Antibody Fv variants against Wolbachia RsfS

The starting design was an antibody Fv that sat across strands, loops and a helix of the ribosomal silencing factor RsfS from Wolbachia. All structures and changes in binding described here were predicted by computation, and none was measured.

Target: MEFIKDRIKSIIDQNKGHNIITFDVGDRTIIAKHIVIASGDSNRHVKALAEHIVKDLKRYYKIEIEGMHDGNWVVLSFQDIMVHIFKPEVREYYKIEALWQ

Starting design: VH: EVQLLESGGGLVQPGGSLRLSCAASGFTFKTYLMSWVRQAPGKGLEWVSSITIPFDSTYYADSVKGRFTISRDNSKNTLYLQMNSLRAEDTAVYYCARGESLYGLYPDGMDVWGQGTTVTVSS VL: QAVLTQPASLSASPGASASLTCTLRSGISVGSKTIYWYQQKPGSPPQYLLRYFSDSSKQQGSGVPSRFSGSKDASANAGILLISGLQSEDEADYYCMIWNDKLGVFGGGTKLTVL

This is the structural model for those sequences.
């Protein structure tokens, strides 16, 4: 839903995440309708951004989390939304936003 | 090595039931969307059902909705298809297929398929 | 009205190219869909070939030769599978597939004959 996407973007922005990009991927894939991509400054910051999102939303949704252990690239998935949080150099290496443009 | 192996096919009368199983190995089963696809003798492929991640949301072709139930047991790396109220037109080879991963990183389509299990619905 | 339409058969000579089409129903734009392609030989399960959304969003299946490629023809509202340098082993049934409103939809398939 649009409100959930906006809430996620607000949480990331309020916690100093940056380069926030969103995609409405519709029916291009069955795994999500909305993709949010953002950057944190360090492994710890990437993990903290993910933790803030989970803390805000866990009472409402069951959230799947991958990549939290090392914090180079954390993926959150719930409802029709997938959130990718990267260190900047990892984001530049993989360039996953190109898959959805 | 990634493998999918279907079982549980057989001969059944119209109105009967069968449960198909698909044993998965060689990959992290719980992070993948899984699908059933069938092929009637001499016919094309028909998507039957998918179970997505992370909430195990289920989707069905109109031809089977209300009669078939897809499910998975991640502790056993096994995908299931419970087929009830079977009809002659359900006669087909049923394939288990692995779909897109949770990460979305260069998601593959149904990139790994089993060998299939045959279901025959005949009086 | 079928969601995806493929010609039932197509013939081409060894060494030539074959262009297999997958036409979407009116009301569904090829530009908004990822087109998945599968090959099936007699007695075998289907094998994933590739997917195509755009030149920047595509993927070749593992072990699939580069002579297989995907594209779109927007004016025909169709996905295209191009097979260049045809070999006898390319003789097979070819299926396209899309996700449409969370449902998987296959085309009827094209039997490619190499002769």
């Amino acid at each position: 839903m649009e409100f959930i996407k906006d809430r996620i973007k607000s949480i990331i922005d309020q916690n100093k995440g940056h380069n926030i990009i969103t995609f409405d991927v519709g029916d291009r894939t069955i795994i999500a309708k909305h993709i949010v991509i953002a950057s944190g400054d360090s492994n710890r910051h990437v993990k903290a951004l993910a933790e803030h999102i989970v803390k805000d939303l866990k009472r409402y949704y069951k959230i799947e989390i991958e990549g939290m252990h090392d914090g180079n690239w954390v993926v959150l998935s719930f409802q029709d939304i997938m959130v990718h949080i990267f260190k900047p150099e990892v984001r530049e290496y993989y360039k996953i936003e190109a898959l959805w443009q | 090595e990634v493998q999918l192996l279907e079982s549980g096919g057989g001969l059944v009368q119209p109105g009967g039931s069968l449960r198909l199983s698909c044993a998965a190995s060689g990959f992290t089963f719980k992070t993948y969307l899984m699908s059933w696809v069938r092929q009637a003798p001499g016919k094309g492929l028909e998507w039957v059902s998918s179970i997505t991640i992370p909430f195990d949301s289920t989707y069905y072709a109109d031809s089977v909705k209300g009669r078939f139930t897809i499910s998975r047991d991640n502790s056993k790396n096994t995908l299931y298809l419970q087929m009830n109220s079977l009809r002659a037109e359900d006669t087909a080879v049923y394939y288990c297929a692995r779909g897109e991963s949770l990460y979305g990183l260069y998601p593959d389509g149904m990139d790994v398929w089993g060998q299939g299990t045959t279901v025959t619905v005949s009086s | 009205q079928a969601v995806l339409t493929q010609p039932a058969s197509l013939s081409a000579s060894p060494g030539a190219s074959a262009s297999l089409t997958c036409t979407l129903r009116s009301g569904i734009s090829v530009g908004s869909k990822t087109i998945y392609w599968y090959q099936q030989k007699p007695g075998s399960p289907p094998q994933y070939l590739l997917r195509y959304f755009s030149d920047s969003s595509k993927q070749q299946g593992s072990g699939v030769p580069s002579r297989f490629s995907g594209s779109k023809d927007a004016s025909a509202n169709a996905g295209i599978l191009l097979i260049s340098g045809l070999q006898s082993e390319d003789e097979a049934d070819y299926y396209c597939m899309i996700w449409n409103d969370k449902l998987g939809v296959f085309g009827g398939g094209t039997k490619l004959t190499v002769l």

Numbering runs sequentially along each chain, not by an antibody scheme. Binder residues carry HC (heavy chain) or LC (light chain), and unprefixed residues belong to the target.

In CDR-H3, HC L102 and HC Y103 lay over the target's strands, HC L105 met W73 and Y94, and HC Y106 and HC P107 reached L99 and W100. HC P54 and HC F55 of CDR-H2 rested near E64, S77 and F78. The target's loop residue I30 was surrounded by HC L33, HC T52, HC Y59 and LC W99, while LC K33 and LC K102 formed salt bridges with D27 and D80. Each variant was built on, and compared with, the best design so far, called the reference.

Following HC L105->M, the target was predicted to be bound less well than by the reference. The leucine had leaned against W73 and Y94. The variant could not be placed reliably, so its contacts are unknown, but flexible, unbranched methionine may fit those rings less snugly than a branched side chain.

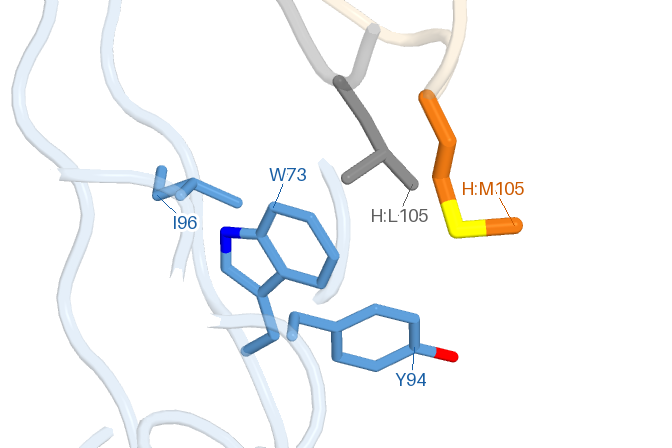
HC L105->M laid onto the reference pose near W73, Y94 and I96, with the old side chain gray, the new one orange and target residues blue. In every panel, a dashed line is a polar contact in that particular model; only those that persist from model to model count as bonds in the text.

The HC S50->R/HC L105->N/LC S32->E/LC S56->R variant was predicted to bind far worse. The serines had only grazed I30, R28, and A98 and L99, respectively, and no dependable structure emerged. Polar asparagine plausibly suits the aromatic surface at HC 105 poorly, although the larger, charged replacements for serine could also be responsible.

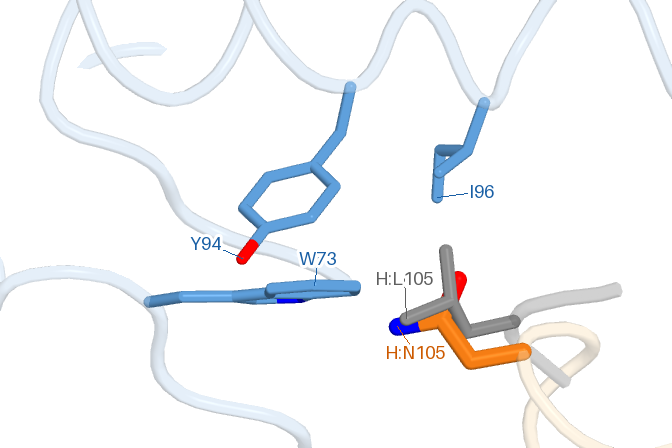
HC L105->N laid onto the reference pose beside W73, Y94 and I96.

HC L102->F/LC Y36->W/LC F53->L/LC N100->R: essentially no change in predicted binding. The Fv shifted, and HC 102 left E66 and M82 for W73, Y94 and I96. LC W36 settled against R28 as LC L53 nearly let go of it, and LC R100 found no lasting partner. Gains and losses may have cancelled, and the starting design remained the reference.

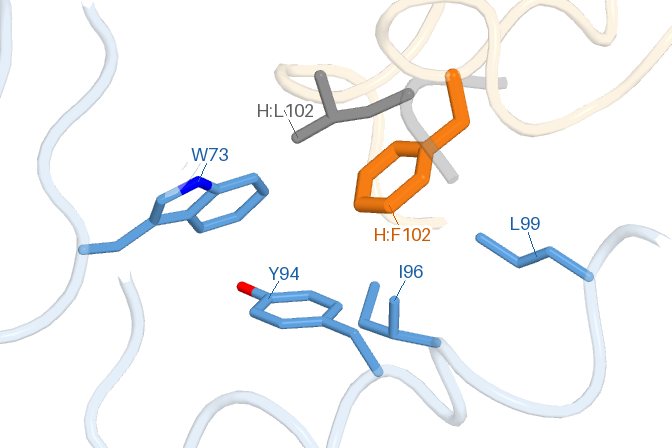
HC L102->F near W73, Y94, I96 and L99, with the old binder laid onto the new pose.

With HC L33->S/HC L105->P/HC Y106->F/LC S57->N, the target was expected to be bound far less well. The original residues had touched I30, W73, Y94 and L99, and LC S57 had hydrogen-bonded to the L99 backbone. Lost hydrophobic surface at HC 33 and HC 105 is a reasonable suspect, but there was no trustworthy placement to check this against.

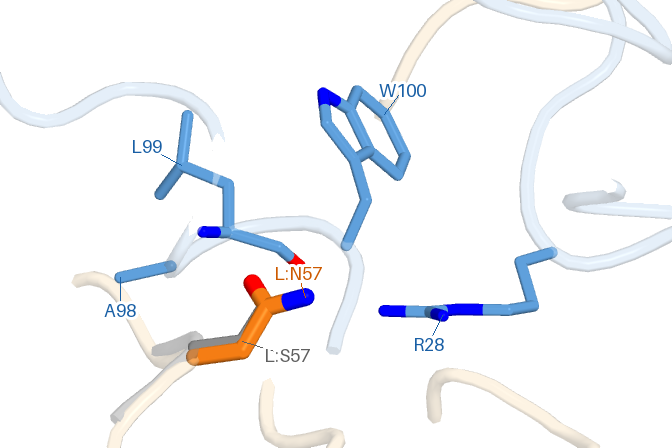
LC S57->N laid onto the reference pose near R28, A98, L99 and W100.

The HC L102->P variant bound far worse in the prediction. Leucine had covered E66 and M82, and the proline's position was uncertain. Because proline restricts the backbone, CDR-H3 as it then stood may have been unable to adopt a suitable shape.

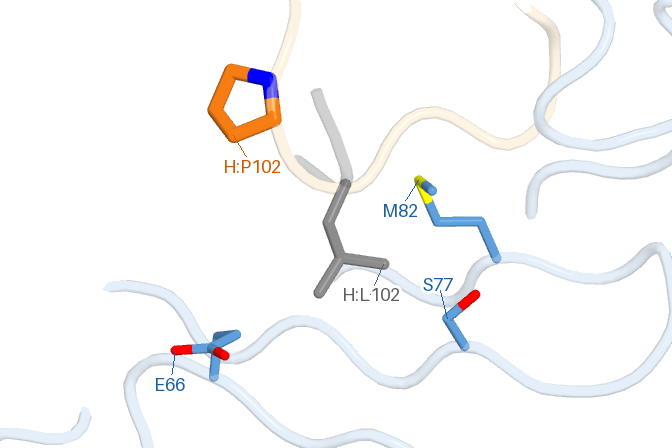
HC L102->P laid onto the reference pose by E66, S77 and M82.

LC F53->Q: a worse predicted binder. This CDR-L2 phenylalanine had lain against R28, and the variant gave no reliable arrangement. An aromatic ring offers arginine a broad nonpolar face, which glutamine probably replaces poorly.

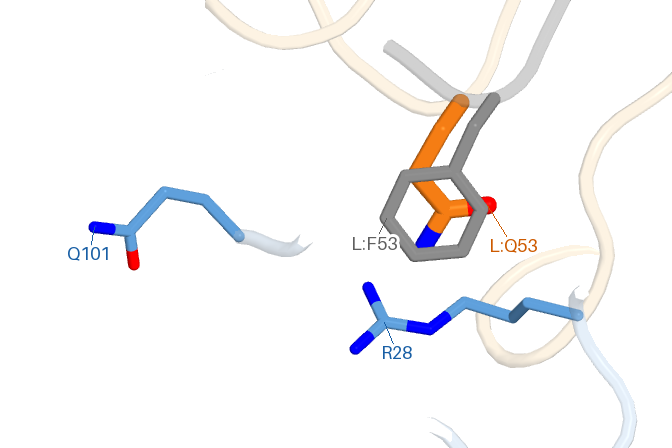
LC F53->Q with target residues R28 and Q101.

Following HC L102->P/HC Y106->G, the target was predicted to be bound better, and this variant became the reference. HC 102 moved from E66 and M82 to W73 and Y94, while the glycine only brushed L99, the tyrosine's former partner, and W100. HC L33 and HC T52 gained I31 and HC L105 gained H84, although HC P54 lost E64, HC F55 lost F78 and HC E100 lost I31. Since the same proline had fared badly alone, glycine made the difference in this background, perhaps by letting the loop bend around it. Glycine was not tested by itself.

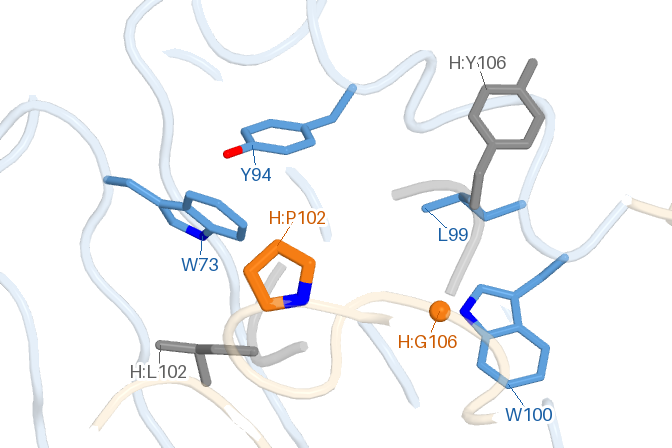
HC L102->P/HC Y106->G near W73, Y94, L99 and W100, with the old binder laid onto the new pose.

The HC I53->T variant was predicted to bind far better and was carried forward. Both side chains at this CDR-H2 position made only glancing contact with I31 and M82, so their own contacts do not explain the gain. Nearby HC F55 picked up E66 and V75, suggesting that the smaller, more polar threonine let the loop settle differently.

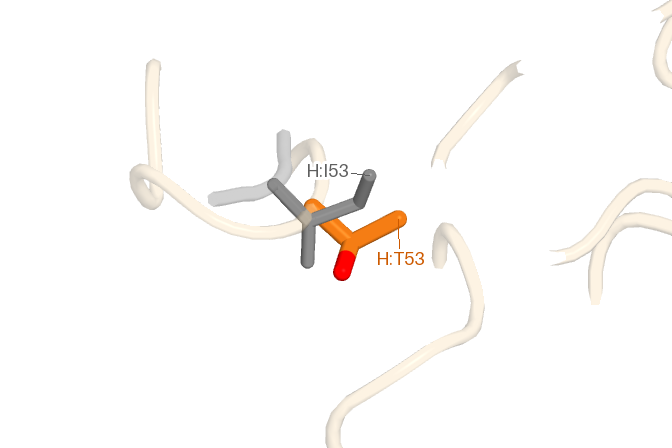
HC I53->T, with no target residue close enough to be drawn.

HC L105->P/LC K33->R/LC F53->Y/LC S57->N: a far worse binder by prediction. In the reference, HC L105 now nestled among I37, W73, H84, F86, Y94, I96 and L99, with a backbone hydrogen bond to W100. Proline reached only I31, H84 and I96 and lacked that bond, while HC P102 lost W73 and Y94. The LC replacements kept the D27 salt bridge, the R28 contact and the L99 hydrogen bond. Suspicion therefore falls on the proline, though it was not isolated.

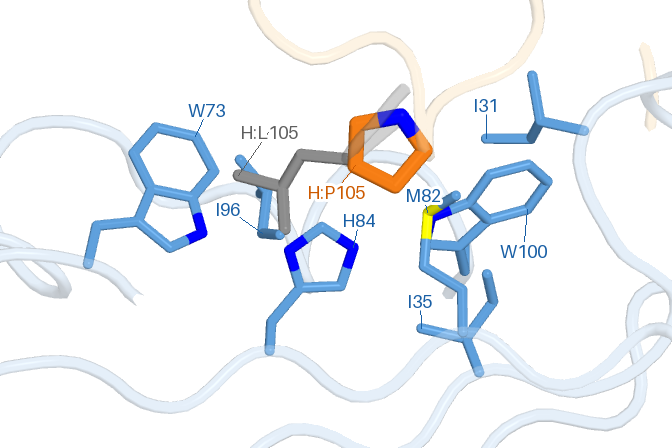
HC L105->P among I31, I35, W73, M82, H84, I96 and W100.

After HC T53->S/HC Y103->R/HC G104->I/LC T34->V, computed binding was far weaker. The tyrosine had spanned E66, W73 and V75, whereas arginine engaged only W73, including its backbone. HC I104 and LC V34 pressed closer to I31 and R28, but HC S53 had no stable contact, and HC L33 and HC T52 came away from I30. Added bulk may have displaced the heavy chain from that target loop.

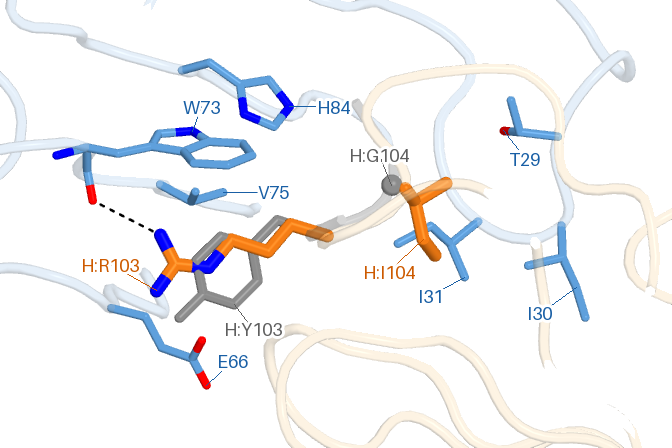
HC Y103->R/HC G104->I with I30, I31, E66, W73 and V75 among the target residues drawn.

The HC F55->R/LC N100->H/LC D101->E/LC L103->I variant was predicted to bind better and became the reference. HC F55 had covered E64, I65, E66, V75 and S77. Arginine instead stretched along E64, S77, F78 and Q79 and hydrogen-bonded to the Q79 backbone, a plausible fit for a long cationic side chain on a partly acidic surface. In CDR-L3, LC H100 turned a faint contact with D27 into a hydrogen bond, LC E101 kept the backbone bond to D27, and LC I103 still skimmed I30. HC P54 traded V75 for E64, S77 and M82. No single mutation can be credited.

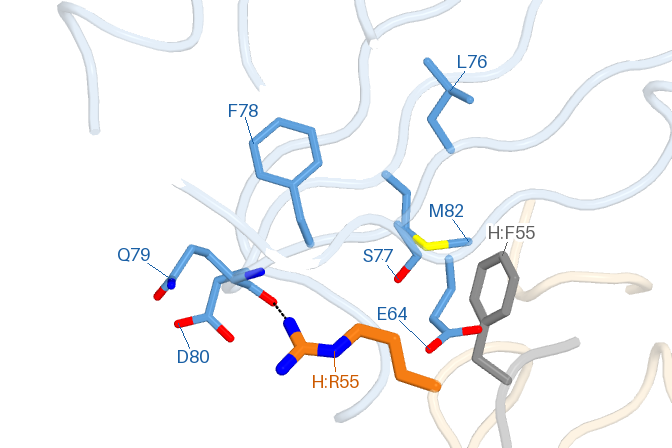
HC F55->R alongside E64, S77, F78, Q79, D80 and M82.

HC Y59->F/HC G104->R: a far worse modelled binder. Phenylalanine preserved the contact with I30. The glycine had lain lightly by I31, I35 and W100, but arginine reached toward E66, W73 and V75, making a salt bridge with E66 and a hydrogen bond to the W73 backbone. Meanwhile HC K30 lost its own salt bridge with E66, HC L33 lost I31 and HC P54 lost M82. The new interactions apparently came at the expense of existing ones.

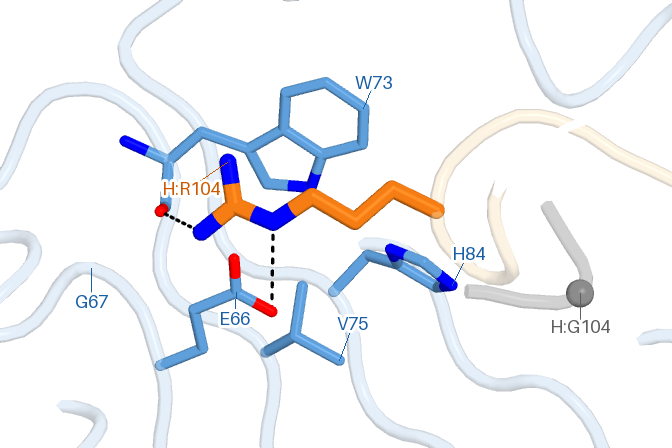
HC G104->R near E66, G67, W73, V75 and H84, with the old binder laid onto the new pose.

Following HC P102->W/HC Y103->L, the target was expected to be bound far less well. Tryptophan kept W73 but not Y94. Leucine stayed against E66 and V75, but gave up W73 and, having no hydroxyl, the hydrogen bond to E66. LC S54 and LC S57 also lost contacts with Q101. Either mutation could have spoiled the fit.

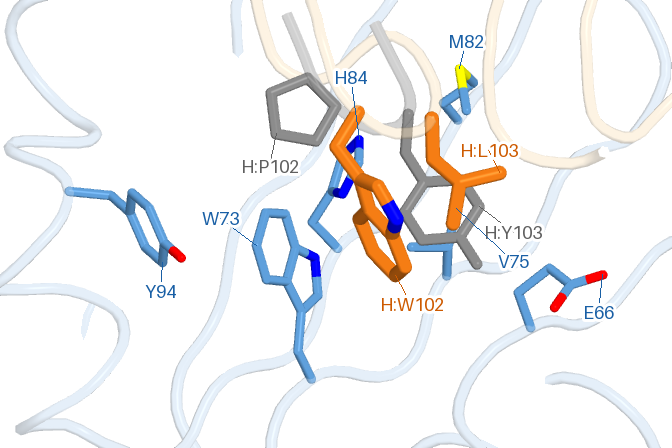
HC P102->W/HC Y103->L with E66, W73, V75, M82, H84 and Y94.

The HC G104->V variant was predicted to bind far worse. Valine touched I31 more firmly than glycine had, yet HC L33 lost I31, HC P54 lost M82 and HC Y103 lost its hydrogen bond to E66. This single mutation, consistent with the isoleucine and arginine variants, suggests that the loop needs glycine's small size or backbone freedom here.

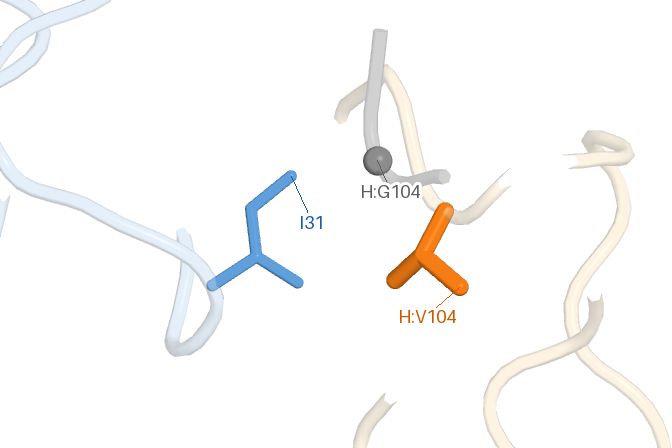
HC G104->V next to target residue I31.

HC K30->D/HC P54->T/LC R51->H/LC F53->M: a far worse predicted binder. HC K30 had paired with E66, HC P54 had rested on E64, E66, S77 and M82, and LC F53 had met R28 and Q101. The framework residue LC R51 had scarcely reached L99. Aspartate might repel E66, but without a credible structure the cause stayed unresolved.

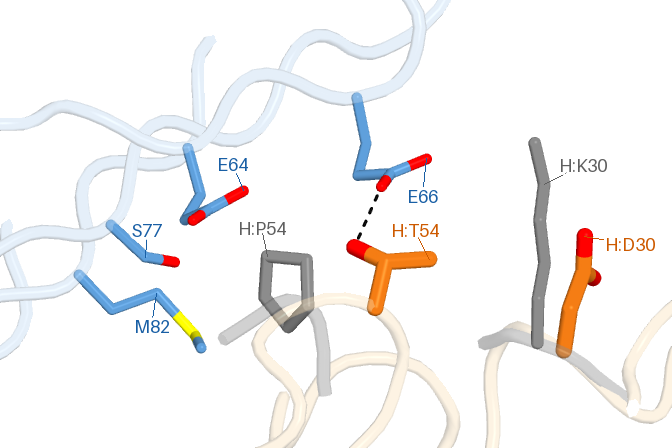
HC K30->D/HC P54->T with E64, E66, S77 and M82.

With HC L105->I, the target was predicted to be bound about as well as by the reference, which was retained. Isoleucine kept W73, H84, F86, I96, L99 and the backbone bond to W100, and exchanged Y94 for I37. The hydrophobic site seems to accept either branched isomer.

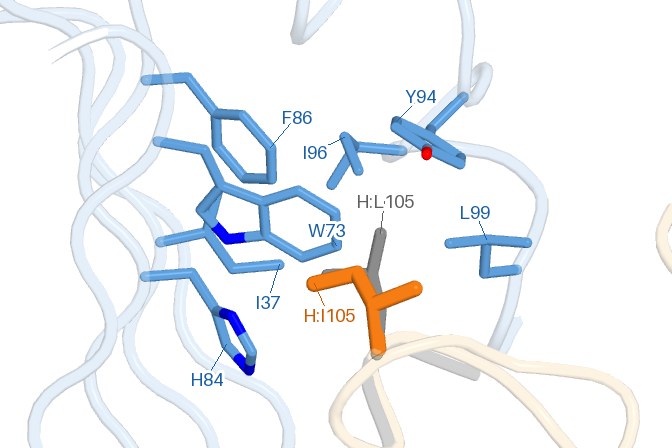
HC L105->I among I37, W73, H84, F86, Y94, I96 and L99.

The best design overall carried HC I53->T/HC F55->R/HC L102->P/HC Y106->G/LC N100->H/LC D101->E/LC L103->I. It was predicted to bind far better than the start, and its interface was modelled with confidence.

Final design: VH: EVQLLESGGGLVQPGGSLRLSCAASGFTFKTYLMSWVRQAPGKGLEWVSSITTPRDSTYYADSVKGRFTISRDNSKNTLYLQMNSLRAEDTAVYYCARGESPYGLGPDGMDVWGQGTTVTVSS VL: QAVLTQPASLSASPGASASLTCTLRSGISVGSKTIYWYQQKPGSPPQYLLRYFSDSSKQQGSGVPSRFSGSKDASANAGILLISGLQSEDEADYYCMIWHEKIGVFGGGTKLTVL

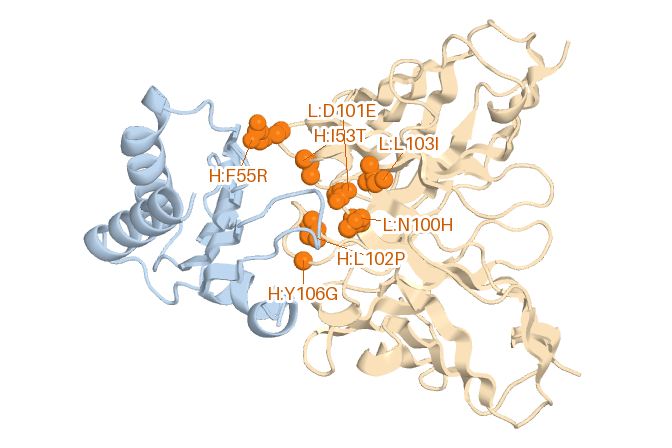
The whole final complex, with the target pale blue, the binder pale orange and side chains that differ from the start as orange spheres.

On this target, the predictions favor a branched hydrophobe, leucine or isoleucine, at HC 105, seated among W73, H84, F86, I96 and L99. Around it they favor tyrosine at HC 103 against E66, W73 and V75, glycine at HC 104, and proline at HC 102 provided that HC 106 is glycine. In CDR-H2 they prefer threonine to isoleucine at HC 53, despite its slight contact.

The favored interface also encloses I30 and I31 with largely nonpolar side chains and sets a ring at LC 53 against R28. Lysines at HC 30, LC 33 and LC 102 meet E66, D27 and D80, while HC R55 and LC H100, supported only as part of a group, add hydrogen bonds. The predictions argue against bulk at HC 104, methionine at HC 105, glutamine at LC 53 and proline at HC 102 without its partner glycine. Less directly, they disfavor asparagine or proline at HC 105 and losing the tyrosine at HC 103.